# Tuning an antibody against a YugN-like family protein

The starting design is an antibody Fv, a pair of heavy-chain and light-chain variable domains, set against the strands and loops of a YugN-like family protein.

Target: MLIENSNLEGMTSDLGHLDKESEKIGFVRWQWEYTRATYDLKFTNGTDEYFLRFNTRAIEGKLENPDAVLKIEHIYIGRATFPHGLDYESPVPENILKAAKGKLEELKQALA

Starting design: VH: QITLKESGPTLVKPTQTLTLTCTFSGFSLSTTNVWISWIRQPPGKALEWLASINFNDVKSYNPSLKSRLTVTKDTSKNQVVLTMTNMDPVDTATYYCARLMMYHFDYWGQGTLVTVSS VL: DIQMTQSPSSLSTSVGDRVTITCRASQDLLTELAWYQQKPGKAPKLLIYDATFLQSGVASRFSGSGSGTDFTFTISSLQPEDVATYFCQQDFWGPPTFGQGTKLEIK

Computed backbone of the complex, before any changes:
């Protein structure tokens, strides 16, 4: 599901700062290229896994340089049957969704 | 420069096990957060994703084929190996390995045609 | 699984013509759609990712547009070397799925 109203979409940070602050919260940068990166945070509920995921795009520089400036674009959460693609249709347990929104608030405060 | 190359048998008899190796260069699974994927294309038909493996040894399989597929890696050799059991003539296809970056496959091997017949 | 439907299935046109190919997804992909070129006997080559972004080293006559469920791939001026099959692909919804392809020929 797409997570709206997080107030993170459109925020910017350099790559080094974003990596540092997101890692403290538990995000891992799973996918990247020279102009884009994806950050994932895993949640579990029994045998089911979910990823809180946000996408970023370089608006200055390239991701081989920690001074590259990234803009946060999409934020979503999905059931992880395929770690590179998610199931966004299956319901997310309320406790996981609440925890995920808490982590987004932590990230927003860390980037402010 | 990034390259991938598939190797393995080109002819397999029904019920046999297919083993294919993807050898890649220009990046390492130990230092790059990407997936290596196997994708096949039957003659004149659409591409079909089979399996993926990443640097952390996380594996993902096409659900319709999951019981027949195994993907493994040898990071020191820059290799990923696909095993597909109980081959059937309908499995005749060109098999590709490709690098998955974000939601798209940015580099592909040349492919290898595997024919399954008596 | 997400169904990817391309139109047309084949197209025959002249050098210099504008070519338009469409891809419809069965679910909302936001902008996460890629376009590939596959020449006869060759591996696919990534042309466009994230609906509109040109892969490095790809000619500027290729472009993409769209979002949600409806996407368009355009060749602004067809060249002889563009004879190929073109297909769309998504992995926003797991698993990865591909369009059936559009075969492009020159009259």
């Amino acid at each position: 599901m797409l997570i709206e109203n997080s107030n993170l979409e459109g925020m910017t940070s350099d790559l080094g700062h974003l990596d540092k602050e997101s890692e403290k919260i538990g995000f891992v940068r799973w996918q990247w290229e020279y102009t884009r990166a994806t950050y994932d945070l895993k949640f579990t509920n029994g045998t089911d896994e979910y990823f809180l995921r946000f996408n970023t795009r370089a608006i200055e520089g390239k991701l081989e340089n920690p001074d590259a400036v990234l803009k946060i674009e999409h934020i979503y959460i999905g059931r992880a049957t395929f770690p590179h693609g998610l199931d966004y249709e299956s319901p997310v347990p309320e406790n996981i969704l609440k925890a995920a929104k808490g982590k987004l608030e932590e990230l927003k405060q860390a980037l402010a | 420069q990034i390259t991938l190359k598939e190797s393995g048998p080109t002819l397999v008899k029904p019920t046999q096990t297919l083993t294919l190796t993807c050898t890649f260069s220009g990046f390492s699974l130990s230092t790059t957060n990407v997936w290596i994927s196997w994708i096949r294309q039957p003659p004149g038909k659409a591409l079909e994703w089979l399996a993926s493996i990443n640097f952390n040894d996380v594996k993902s399989y096409n659900p319709s084929l999951k019981s027949r597929l195994t993907v493994t890696k040898d990071t020191s050799k820059n290799q990923v190996v696909l095993t597909m059991t109980n081959m059937d003539p309908v499995d005749t296809a060109t098999y590709y390995c490709a690098r998955l970056m974000m939601y798209h496959f940015d580099y592909w091997g040349q492919g290898t045609l595997v024919t399954v017949s008596s | 699984d997400i169904q990817m439907t391309q139109s047309p299935s084949s197209l025959s046109t002249s050098v210099g013509d504008r070519v338009t190919i469409t891809c419809r997804a069965s679910q909302d992909l936001l902008t996460e759609l890629a376009w590939y070129q596959q020449k006869p006997g060759k591996a696919p080559k990534l042309l466009i990712y994230d609906a509109t972004f040109l892969q490095s080293g790809v000619a500027s006559r290729f472009s993409g547009s769209g979002s949600g469920t409806d996407f368009t791939f355009t060749i602004s001026s067809l060249q002889p070397e563009d004879v190929a099959t073109y297909f769309c692909q998504q992995d926003f919804w797991g698993p990865p799925t591909f369009g059936q392809g559009t075969k492009l020929e020159i009259k």

Numbering runs sequentially along each chain, without an antibody numbering scheme. Both chains gather around the target loop spanning Phe82 to Glu89, while light-chain Glu32 and Asp50 meet a basic patch formed by target Arg36 and Arg57. All structures and outcomes here are computed predictions, untested by experiment.

Each design modifies the working design, meaning the best so far.

## Light-chain E32D

Problem: Does the antibody attach better after E32D?

Solution: No, it is predicted to attach less well. Glu32, in CDR-L1, forms a salt bridge with target Arg36. Aspartate keeps the charge but may be too short to reach, though the variant cannot be placed reliably.

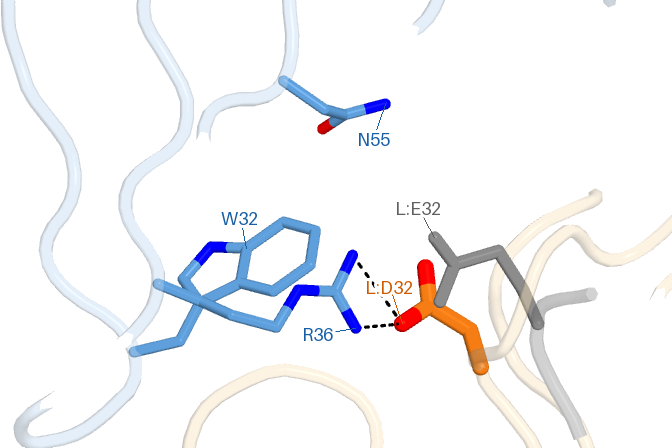
Light-chain E32D, with the old side chain gray, the new one orange, and target Trp32, Arg36 and Asn55 blue. In every panel, a dashed line is a polar contact in that particular model; the text counts only contacts that most of the models share.

## Light-chain D91K

Problem: Does D91K bind more tightly than the working design?

Solution: No, predicted binding is weaker. Asp91, in CDR-L3, only grazes target His84 and Gly85. With lysine the pose becomes uncertain, perhaps because a long, positive side chain fits poorly beside this loop.

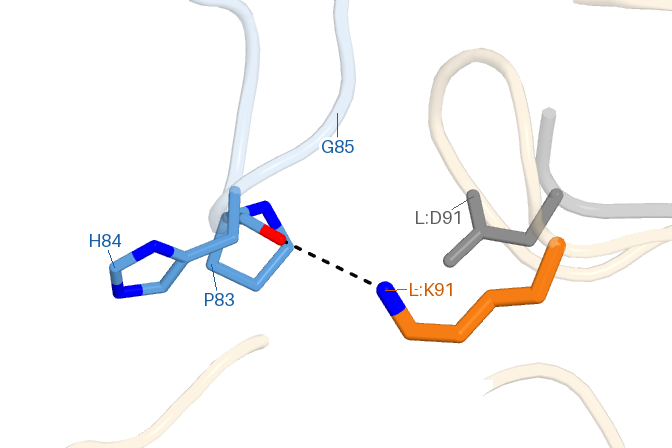
Light-chain D91K beside target Pro83, His84 and Gly85.

## Heavy-chain N33T and light-chain D91N

Problem: Do N33T and D91N improve affinity?

Solution: Yes, predicted affinity improves, and both join the working design. In CDR-H1, Asn33 hydrogen-bonds to the backbone of target Trp30; Thr33 instead rests against Trp30 and makes a backbone hydrogen bond to target His84. Light-chain Asn91, whose amide is a donor that aspartate lacks, hydrogen-bonds to the backbone of target Pro83.

Elsewhere, light-chain Ile2 and Gln27 engage target Tyr88. Neither mutation can be credited alone.

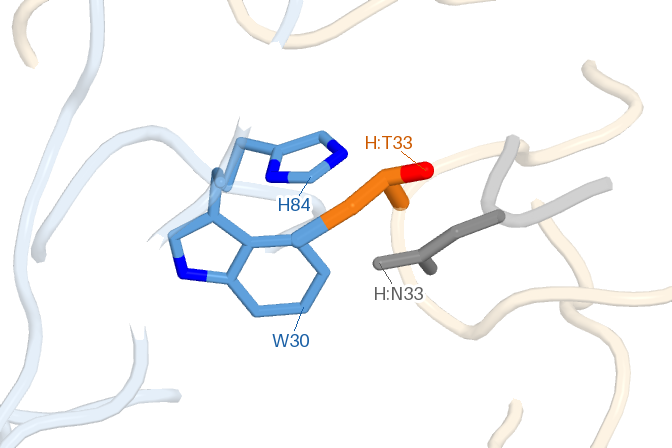
Heavy-chain N33T with target Trp30 and His84, the old binder overlaid on the new pose.

## Light-chain W93V

Problem: Gain, loss or no change from W93V?

Solution: A large predicted loss. Trp93, in CDR-L3, lies against target Met1 and Tyr88. Valine probably cannot cover the same surface as the broad indole ring, and no dependable pose emerges.

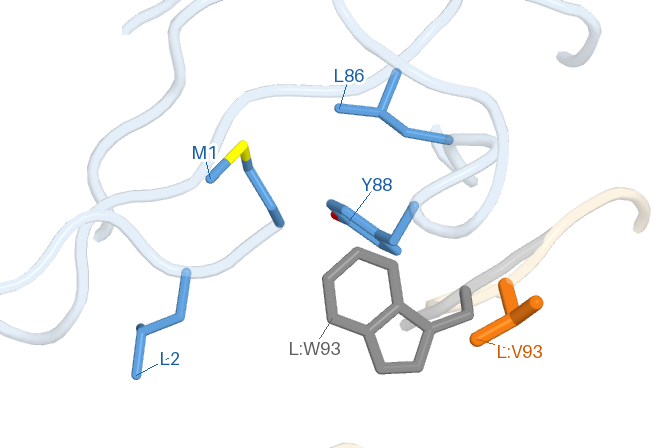
Light-chain W93V with target Met1, Leu2, Leu86 and Tyr88.

## Heavy-chain M101R

Problem: Is M101R tolerated without loss of affinity?

Solution: Yes, and computed affinity even improves, so it is kept. Met101, in CDR-H3, has no consistent target contact. Arginine lies against target Trp32 and hydrogen-bonds to its backbone, plausibly benefiting from a long stem tipped with donors. Target His84 also trades heavy-chain Trp35 and Leu100 for Tyr103 as a partner.

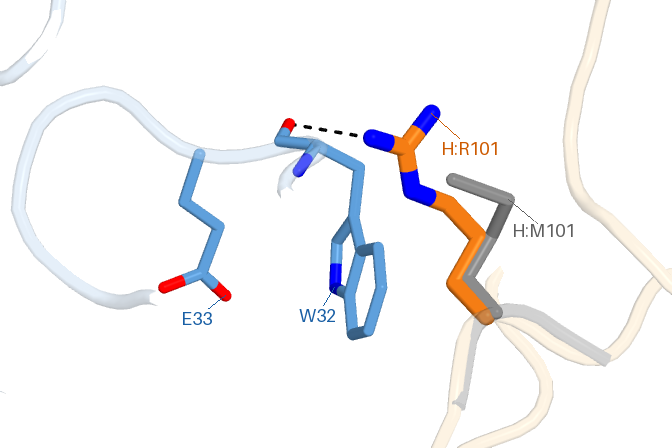
Heavy-chain M101R beside target Trp32 and Glu33.

## Heavy-chain W35S and light-chain G94S

Problem: Do W35S and G94S make a stronger or weaker binder?

Solution: Much weaker, by prediction. Heavy-chain Trp35 presses on target Pro83, and light-chain Gly94 hydrogen-bonds to target Leu86, backbone to backbone. The double mutant has no trustworthy pose. Losing the ring, crowding the glycine site, or both could be responsible.

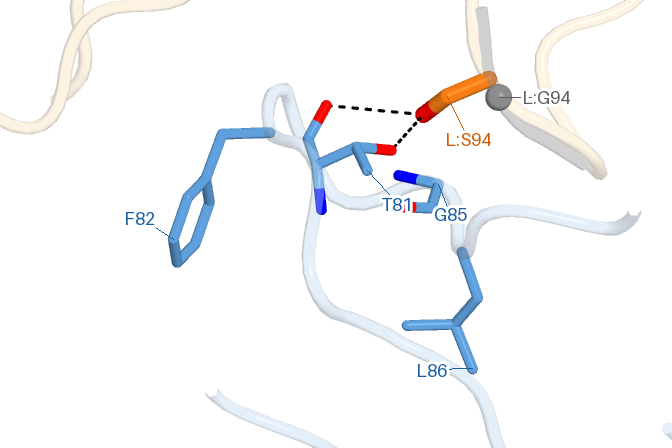
Light-chain G94S with target Thr81, Phe82, Gly85 and Leu86.

## Light-chain N91I

Problem: Does N91I help the antibody attach?

Solution: No, it is expected to attach far less well. Isoleucine's branched, nonpolar side chain cannot reproduce Asn91's hydrogen bond to the backbone of target Pro83, which may be why the pose becomes uncertain.

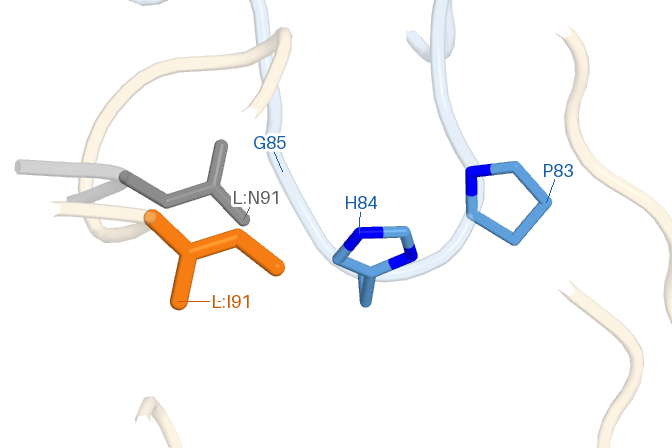
Light-chain N91I beside target Pro83, His84 and Gly85.

## Light-chain F53R

Problem: Does the F53R variant bind more tightly?

Solution: Yes, modelled binding is tighter, and F53R carries forward. Phe53, in CDR-L2, merely brushes target Arg57. Arginine forms a salt bridge with target Glu33 and a hydrogen bond to Thr35. These apparently outweigh its closeness to the positive charges of target Arg36 and Arg57.

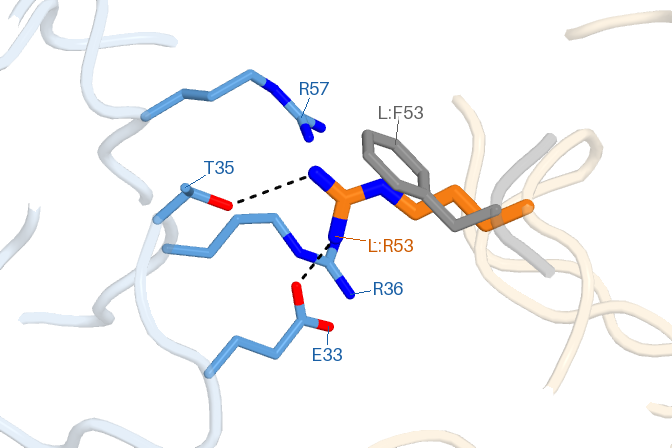
Light-chain F53R with target Glu33, Thr35, Arg36 and Arg57.

## Heavy-chain S60Y

Problem: Does S60Y improve affinity?

Solution: No, predicted affinity drops. Ser60, in CDR-H2, hydrogen-bonds to the backbone of target Thr81 and touches Phe82. Tyrosine moves that bond to target Ala80 and spreads along Ala80 to Pro83. The contact is broader, so it does not readily explain the loss.

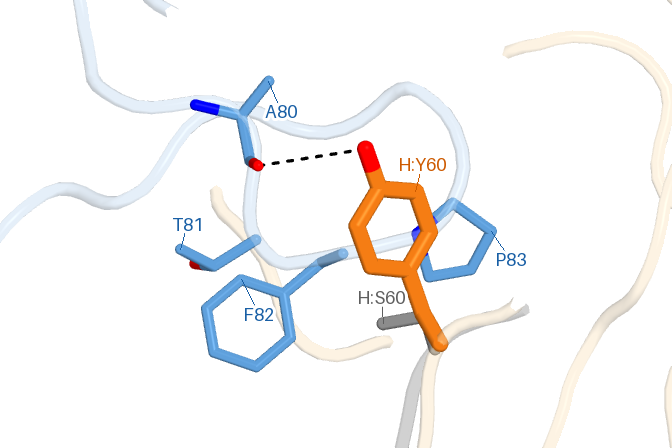
Heavy-chain S60Y with target Ala80, Thr81, Phe82 and Pro83.

## Heavy-chain W35Y and light-chain T31N

Problem: Gain, loss or no change from W35Y with T31N?

Solution: A large computed loss. Heavy-chain Tyr35 keeps tryptophan's contact with target Pro83 and adds His84, while light-chain Asn31, like threonine, only skims target Arg57. However, heavy-chain Tyr103 loses its hydrogen bond and packing with His84. That rearrangement may be costly, but the mutations' effects cannot be separated.

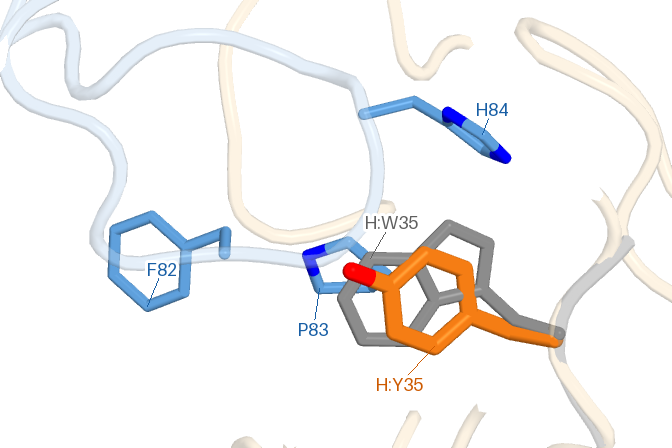
Heavy-chain W35Y beside target Phe82, Pro83 and His84.

## Light-chain T31D

Problem: Is T31D tolerated without loss of affinity?

Solution: No, predicted affinity is lost. Where Thr31 hardly reaches target Arg57, aspartate forms salt bridges with both Arg36 and Arg57. But light-chain Asp50 loses its own bridge to Arg57 and now sits near negative target Glu33. The new acid may compete for a patch that is already served.

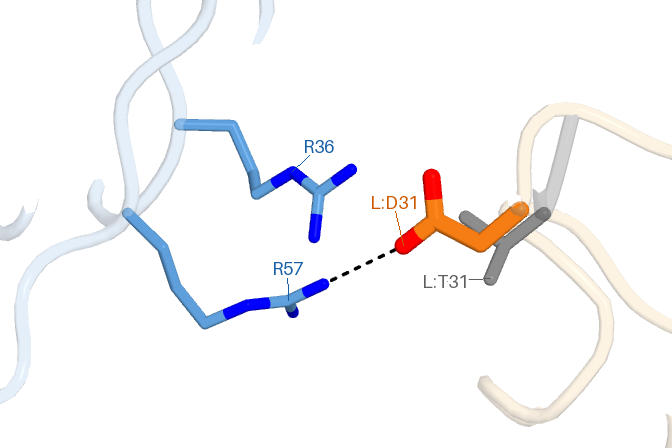
Light-chain T31D with target Arg36 and Arg57.

## Light-chain P96W

Problem: Is the P96W variant a stronger or weaker binder?

Solution: It is modelled as far weaker. Pro96, in CDR-L3, nestles against target Pro83. Tryptophan adds bulk and removes proline's backbone constraint, either of which could explain why no convincing pose appears.

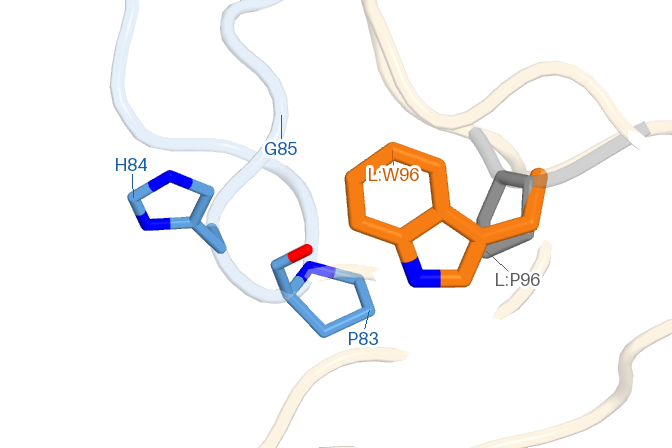
Light-chain P96W overlaid on the earlier design's pose, with target Pro83, His84 and Gly85.

## Light-chain Q27R and G94N

Problem: Does the antibody attach better with Q27R and G94N?

Solution: No, predicted attachment is much poorer. Gln27 touches and hydrogen-bonds to target Tyr88, while Gly94 holds the backbone of target Leu86. Either contact might be disturbed, but the variant's placement is too uncertain to tell.

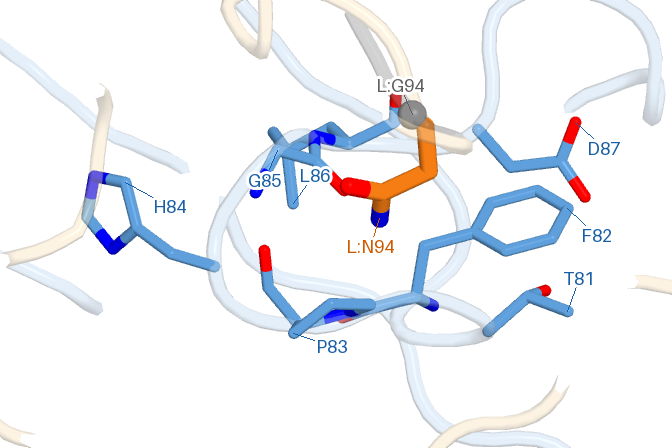
Light-chain G94N overlaid on the earlier design's pose, with target Thr81 through Asp87.

## Light-chain P96I

Problem: Does P96I tighten binding?

Solution: No, computed binding is far weaker. Isoleucine still touches target Pro83, yet heavy-chain Arg101 stops packing against target Trp32, and heavy-chain Tyr103 loses its hydrogen bond to target Tyr76. Together with P96W, this suggests that proline maintains a loop shape the wider interface depends on.

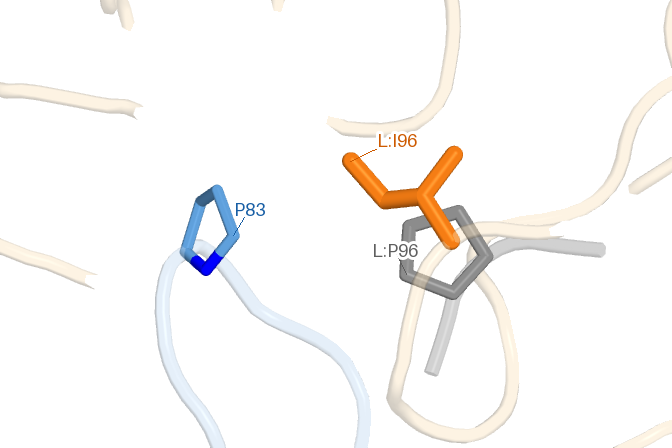
Light-chain P96I beside target Pro83.

## Heavy-chain R101T and light-chain N91G

Problem: Do R101T and N91G raise affinity?

Solution: No, predicted affinity falls sharply. Heavy-chain Thr101 only grazes target Trp32, and light-chain Gly91 scarcely meets target Gly85. The old side chains' hydrogen bonds to the target backbone at Trp32 and Pro83 are gone, and both losses may contribute.

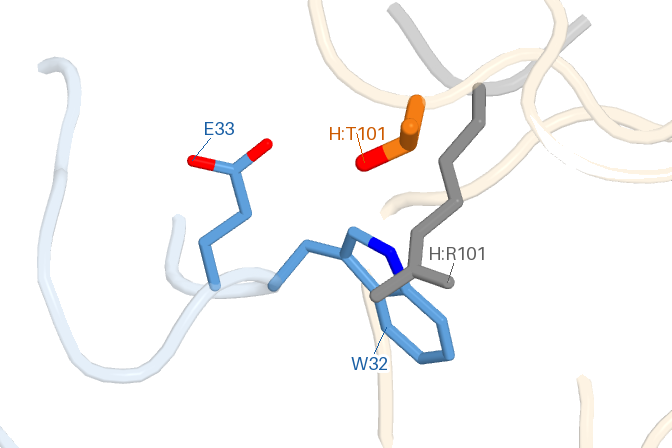
Heavy-chain R101T beside target Trp32 and Glu33.

## Light-chain R53Y and G94Y

Problem: Gain, loss or no change from R53Y with G94Y?

Solution: A large predicted loss, with no reliable pose. Tyrosine cannot replace Arg53's salt bridge to target Glu33, and a ring at position 94 may obstruct the backbone's approach to target Leu86. Their separate costs are unknown.

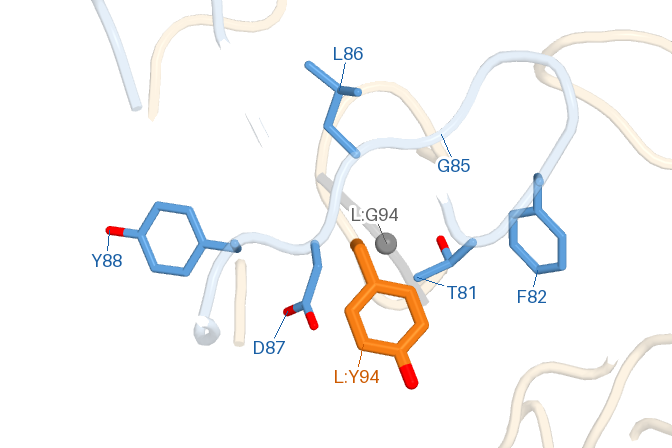
Light-chain G94Y with target Thr81, Phe82 and Gly85 through Tyr88.

## The final design

The best design combines heavy-chain N33T and M101R with light-chain D91N and F53R. It is predicted to bind far better than the start, with a confidently modelled interface.

Final design: VH: QITLKESGPTLVKPTQTLTLTCTFSGFSLSTTTVWISWIRQPPGKALEWLASINFNDVKSYNPSLKSRLTVTKDTSKNQVVLTMTNMDPVDTATYYCARLRMYHFDYWGQGTLVTVSS VL: DIQMTQSPSSLSTSVGDRVTITCRASQDLLTELAWYQQKPGKAPKLLIYDATRLQSGVASRFSGSGSGTDFTFTISSLQPEDVATYFCQQNFWGPPTFGQGTKLEIK

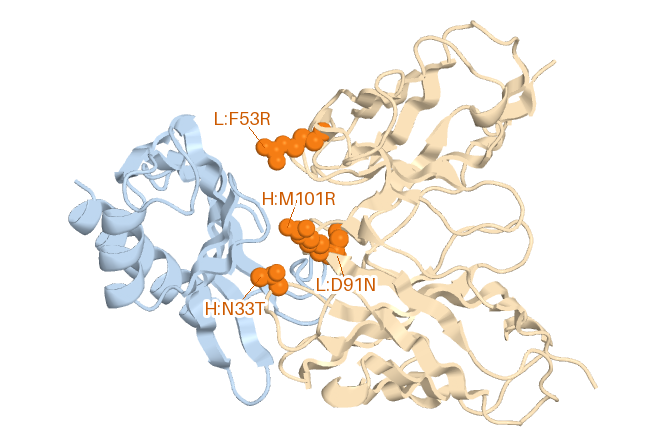
The final complex, with the target pale blue, the binder pale orange, and side chains that differ from the start as orange spheres.

## What this target wants

The predictions favor a close fit around target Phe82 and Pro83, supplied by heavy-chain Trp35 and Trp49 and light-chain Pro95 and Pro96, plus the large ring of light-chain Trp93 against target Tyr88.

They also favor hydrogen bonds to the target's backbone: a long donor at heavy-chain 101, a small hydroxyl at heavy-chain 60, and a compact amide at light-chain 91. Heavy-chain Thr33 rests on target Trp30, though its own contribution is unknown. Light-chain Gly94 seems best left alone, although every replacement comes paired with another mutation.

At the charged patch, the preferred arrangement is light-chain Glu32 and Asp50 facing the target's arginines, with light-chain Arg53 reaching target Glu33. The predictions argue against shortening light-chain Glu32, adding an acid at light-chain 31, replacing light-chain Pro96, or putting a bulky ring at heavy-chain 60. Extra contacts alone do not guarantee a better design.